Interviewer: The target is a DUF4123 domain-containing protein from Archangiaceae.

Target sequence: MPPSHVEKILQCVWPPPKARNLLDVYVLLDSARDESIIPTLQDTDLEVDCLFSGVMPAELSRAAPYLVRLRRSSPFTPWLAEHSWSKSWGVYLQATGDREAVRKHLQSLLLVRTEQGKELFFRYYDPRVLRVYLPTCTAQEVQQMFGPVRSFFAEGEDGASLVQYAMRAAAQQLSPLEVTVHPVA

Starting nanobody, numbered sequentially: QVQLVESGGGLVQAGGSLRLSCAASGFTYDVWRMEWYRQAPGKEREGVALAAPAGHGTRYADSVKGRFTISRDNAKNTVYLQMNSLKPEDTAVYYCNVLPMDEENLLHKYWGQGTQVTVSA

The two are predicted to dock like this:
């Protein structure tokens, strides 16, 4: 039986019943965060995608971000919520239905090019990075970041909340972003 | 080590202008982001202006739109806030912060010490 904080996390990341036909729930996991992640992903019946573009050396897959399409009924789902909490394993997201479009979008965000032509990995799938970056986005950057994603969810700094980030429809505020703090502990 | 030094604050009469500078050192990335915040006595810190990397735009609080302009010089790691048509309600300590994207792929928010702006009636 999962702990009550696990149930609160899962209640947050799944949309209300009216919206469940329109949105899928994913987690984007940093496989470098824990040795158990990749073996557990290999044993699951869930849809799993490695986000490194096309051809990757085998060594790099051990540190890759993995996109997992979650099902509420899978035993992986409560296991993930329980074991990942406050360990910066990744972020949850709600996105519109085409998994291949979601995967391609999320892949496109991984590299940032400097003015000198150097490419940097953008680790937006790290909750420590995401909760600092999203509040500073311009309206243009929010649109580019979200694409088919309707919400990103990251554990809060306090170890007791899950923070939800969604696009605002109106652009009159300083931030084009709606931020909701969900207590879960 | 990242350091931020704000300058350009002072006392000015209403309707006047000031130009704030924030010189940043300890990083070389041109994909960094810059914000100006302010905090008046007894009030919460509020965002004033933001400059995203080139081509990604700027953002302003409604209370300063049309009067304040943020600009950046990536070669000098310096950001400016031009403040025109100043009003007494603009009186505050102004802080810059910068958010460099380093090679470790972690964003760290760095704050300066602040510079006082006082606008007299």

Designer: All structures and binding effects here are computed, not measured, and may be mistaken.

Interviewer: What does N105E do? The binder's N105, in CDR3, rests against target R123.

Designer: It is expected to reduce affinity sharply. Glutamate beside arginine sounds complementary, but no reliable pose emerges to explain the loss.

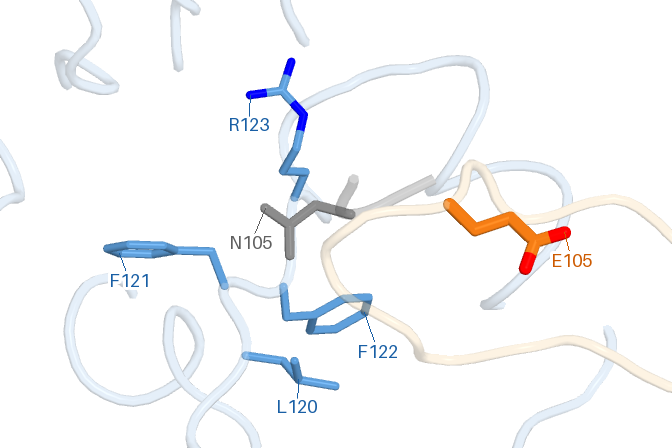
N105E overlaid on the parent pose near target F121 and R123, with the old side chain gray, the new orange and target residues blue. These views use one predicted model apiece and draw its polar contacts as dashes; a bond that most other predictions lack is treated as absent in the text.

Interviewer: And P53V, where the CDR2 proline grazes target E141?

Designer: This mutant ranks lower. Its placement is uncertain, and such a faint original contact offers little explanation.

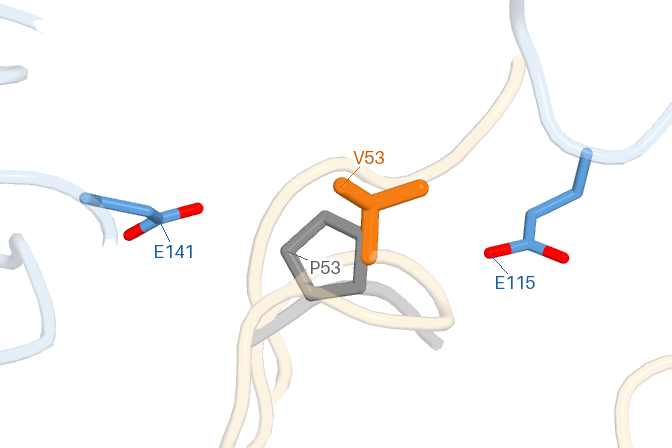
P53V beside target E115 and E141.

Interviewer: What about D30N+L99P+L107W? In CDR1, D30 lies against target T114 and the like-charged E115. In CDR3, L99 touches target V132 and T136, and L107 touches V129 and Y133.

Designer: The combination is predicted to destabilize the complex severely, leaving no dependable pose. Proline and bulky tryptophan may fit the target's helical surface poorly, but no single mutation can be blamed.

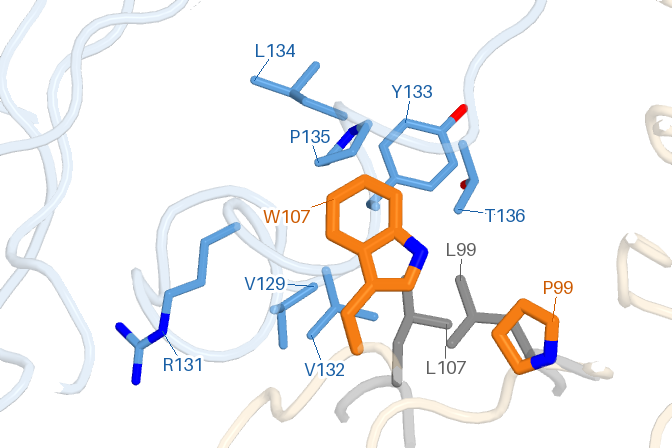
L99P and L107W overlaid on the parent pose near target V129, V132, Y133 and T136.

Interviewer: V31A trims a CDR1 valine that sits on target V112 and T114. How does it fare?

Designer: It is expected to enhance affinity, and joins the parent sequence. A31 makes no lasting contact, but binder W32 now meets target F122 and Y133, and binder M101 reaches L120. Binder L99 loses target T136, and L106 loses V129. The smaller residue probably lets the neighboring tryptophan settle against the aromatic rings.

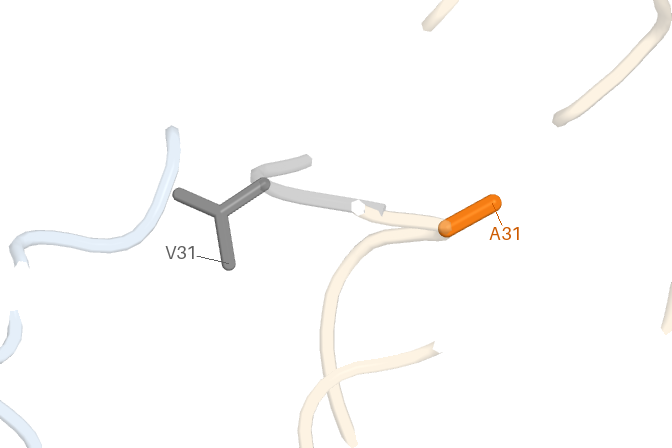
V31A, with the old binder overlaid on the new pose and no target residue close enough to draw.

Interviewer: Does P53V behave differently alongside A31? The proline still only brushes target E141.

Designer: It ranks far below the new parent sequence, again without a trustworthy pose to interpret.

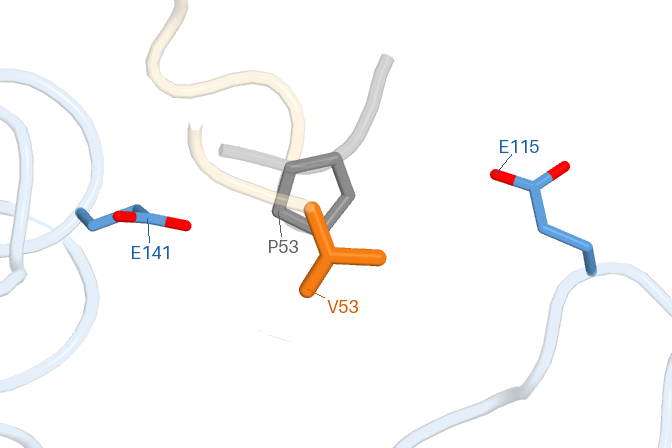
P53V overlaid on the parent pose near target E115 and E141.

Interviewer: And A54I? This CDR2 alanine has only a glancing contact with target E115.

Designer: A large drop in affinity is expected. The binder cannot be placed reliably, so the cause is unclear.

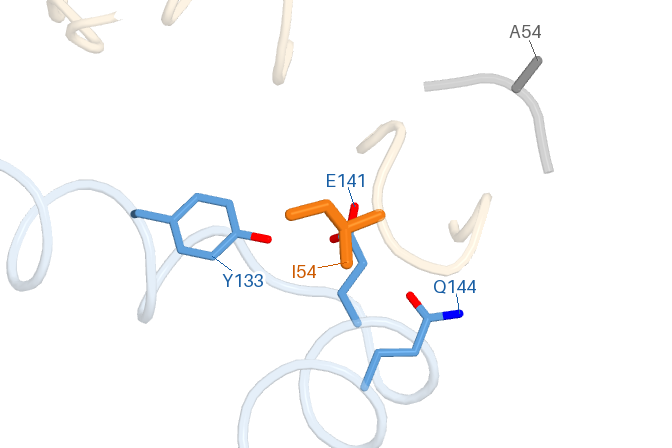
A54I overlaid on the parent pose near target Y133, E141 and Q144.

Interviewer: Take M101I+E104R+N105A, all in CDR3. M101 contacts target V112 and L120, E104 skims R123, and N105 leans on R123 while hydrogen-bonding to the F121 backbone.

Designer: This mutant ranks much lower, with no clear pose. Alanine cannot make that side-chain hydrogen bond, and arginine could repel target R123, but their effects cannot be separated from M101I.

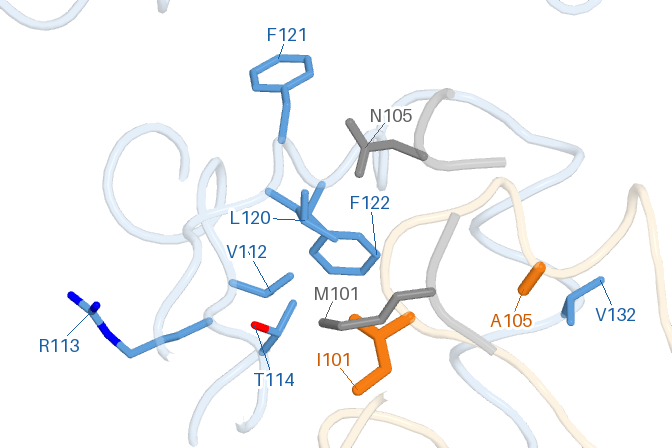
M101I and N105A overlaid on the parent pose near target V112, L120 and F121.

Interviewer: What of L50I+M101W+L107I? L50, in CDR2, rests on target T136, M101 on V112 and L120, and L107 on V129, V132 and Y133.

Designer: Together they are predicted to destabilize the complex greatly, and the pose is unresolved. All three positions stay hydrophobic, so side-chain shape may be the problem.

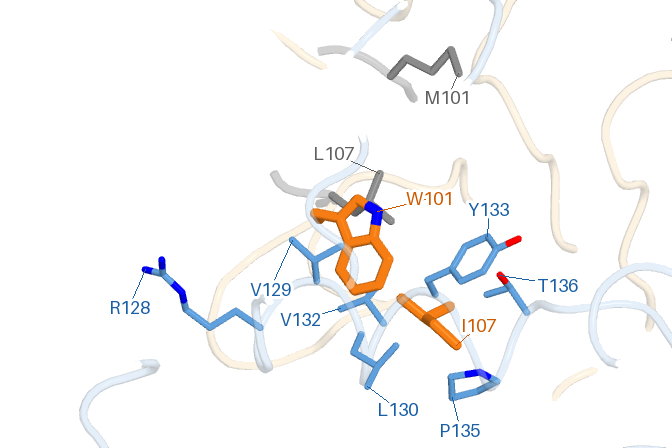
M101W and L107I overlaid on the parent pose near target V129, V132 and Y133.

Interviewer: How about P53V+P100S+N105E? P53 grazes target E141, P100 in CDR3 has no stable contact, and N105 touches target R123 and the F121 backbone.

Designer: This mutant ranks higher and becomes the parent sequence. E105 forms a salt bridge with target R62 and lies against F121 and R123. V53 meets target E115, while S100 makes no steady contact. Binder D30 gains hydrogen bonds to target T114 and the Q116 backbone, though binder R33 loses its packing on Y133, and L99 on V132.

P53V and N105E each ranked lower alone in earlier backgrounds. Replacing P100 might let CDR3 adjust, but no mutant tests that separately.

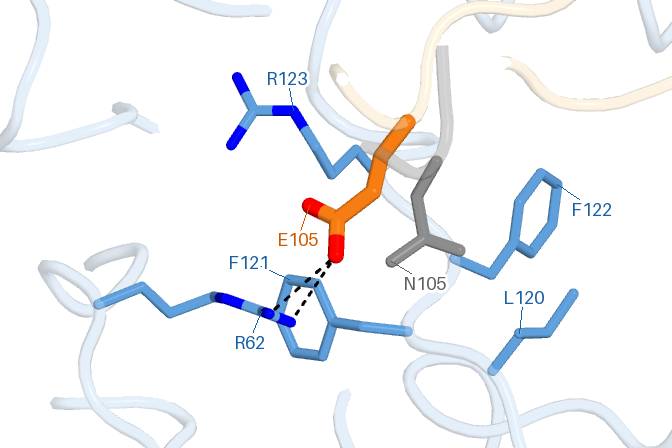
N105E among target R62, F121 and R123.

Interviewer: Consider Y29R+A52V+L106F. Y29, in CDR1, lies on target K118 and L120. A52, in CDR2, lightly touches E115, T138 and E141, and L106, in CDR3, rests on R128.

Designer: These are expected to reduce affinity substantially. R29 puts positive charge near target K118, V52 just brushes E141, and F106 contacts R128 and V129. Binder D30 loses hydrogen bonds to target T114, E115 and Q116. Repulsion and those lost bonds plausibly contribute, though no mutation is isolated.

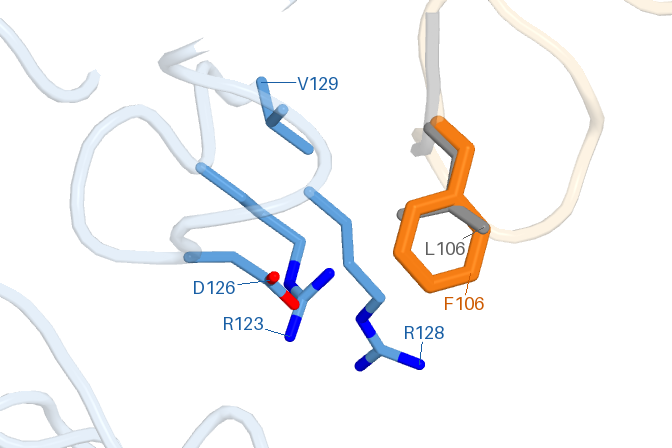
L106F near target R123, D126, R128 and V129.

Interviewer: And L50V alone, at the leucine covering target T136?

Designer: It ranks lower. Valine only skims target T136 and T138, and binder D30 and V53 lose contacts with E115. The shorter side chain probably lacks the reach.

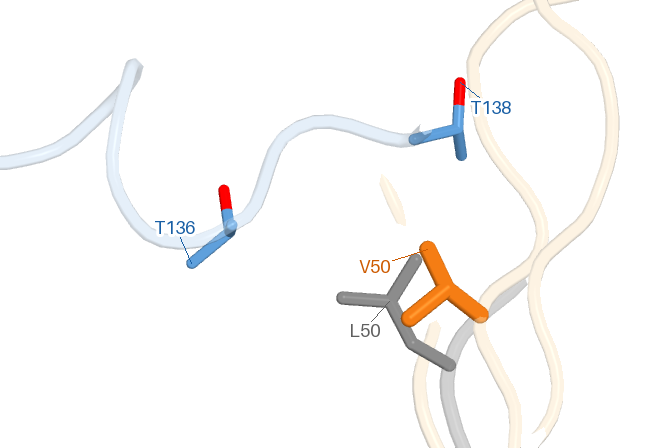
L50V beside target T136 and T138.

Interviewer: What does A54I do in this parent sequence, where the A54 backbone hydrogen-bonds to target E115?

Designer: It is predicted to stabilize the complex greatly, and is kept. I54 packs against target V112 and T114. Binder D30 trades its T114 hydrogen bond for a salt bridge with K118, and binder H56 gains contacts with Q140 and E141. Binder Y29 leaves target K118 and L120.

Isoleucine suits that exposed strand surface. Since it ranked far lower before, the intervening mutations probably position CDR2 to use it.

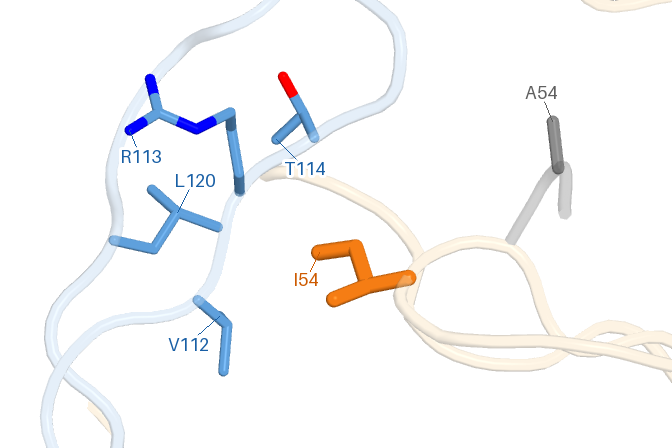
A54I near target V112, T114 and L120, with the old binder overlaid on the new pose.

Interviewer: What about E105I? The glutamate pairs with target R62 and rests on R123.

Designer: It is expected to reduce affinity. Isoleucine keeps the R123 contact but cannot form the salt bridge, which likely matters in this background. Binder R59 also lets go of target L174.

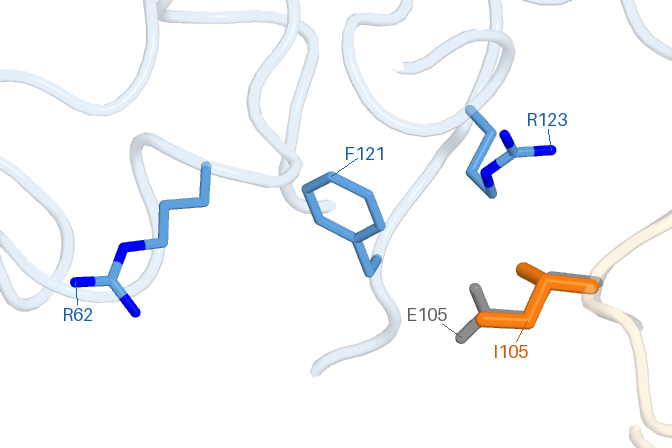
E105I near target R62, F121 and R123.

Interviewer: And Y29K, now that Y29 has no persistent target contact?

Designer: Its rank is essentially unchanged, so Y29 stays. Lysine makes no steady contact either. Binder R59 again loses target L174, suggesting that this contact is dispensable and the salt bridge better explains E105I.

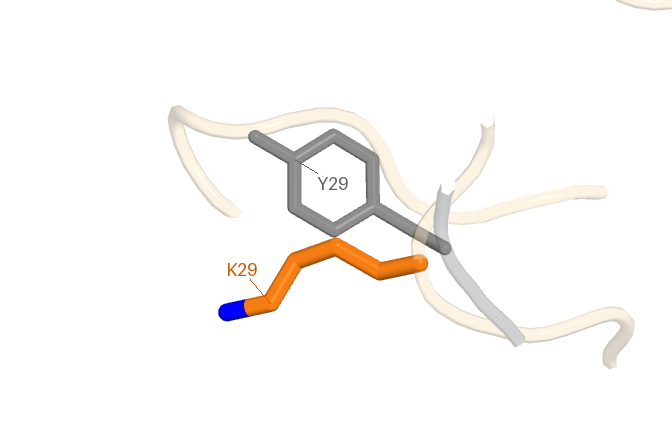
Y29K, with no target residue close enough to draw.

Interviewer: How does A52G fare? The alanine just brushes target E141.

Designer: It is predicted to destabilize the complex markedly. Glycine still grazes E141, and binder E105 gains target F121. However, binder R33 loses its hydrogen bond to target Y133, H56 its bond to T138, and I54 its packing on T114. Glycine may loosen CDR2, disturbing contacts around it.

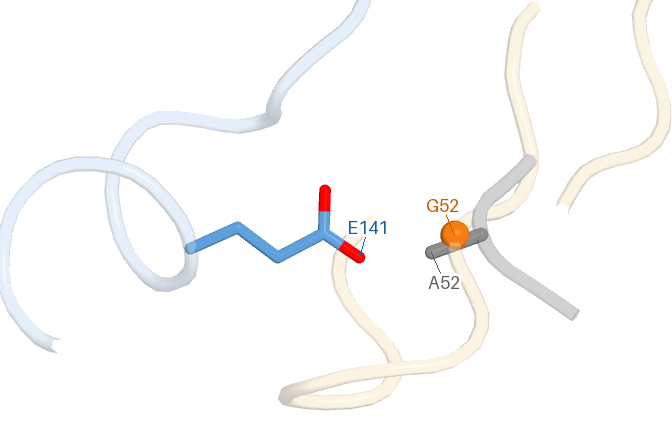
A52G beside target E141.

Interviewer: Which design is best overall?

Designer: The one carrying V31A+P53V+A54I+P100S+N105E, which ranks far above the start and has a confidently predicted interface.

Its sequence: QVQLVESGGGLVQAGGSLRLSCAASGFTYDAWRMEWYRQAPGKEREGVALAAVIGHGTRYADSVKGRFTISRDNAKNTVYLQMNSLKPEDTAVYYCNVLSMDEEELLHKYWGQGTQVTVSA

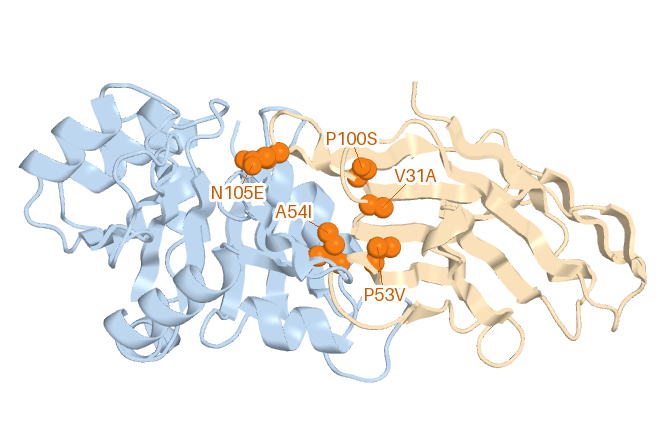
The final complex, with the target pale blue, the binder pale orange and side chains that differ from the start as orange spheres.

Interviewer: What does this target want from a binder?

Designer: The predictions favor hydrophobic side chains on two surfaces. Binder I54 and W32 cover target V112, with I54 reaching T114 and W32 reaching F122 and Y133. Binder L50, L99 and L107 cover the helical surface of V129, V132, Y133 and T136.

Around these, they favor complementary charges: binder D30 with target K118, R33 with E141, R72 with E115, and E105 with R62. Binder R33, H56 and R59 add hydrogen bonds along target Y133 to E141. Alanine is favored at binder positions 31 and 52.

They disfavor shortening L50, glycine at 52, isoleucine in place of E105 and, less certainly, remodeling several hydrophobic contacts at once. Context matters, too: V53, I54 and E105 each rank lower in an earlier background, yet all belong to the best predicted design.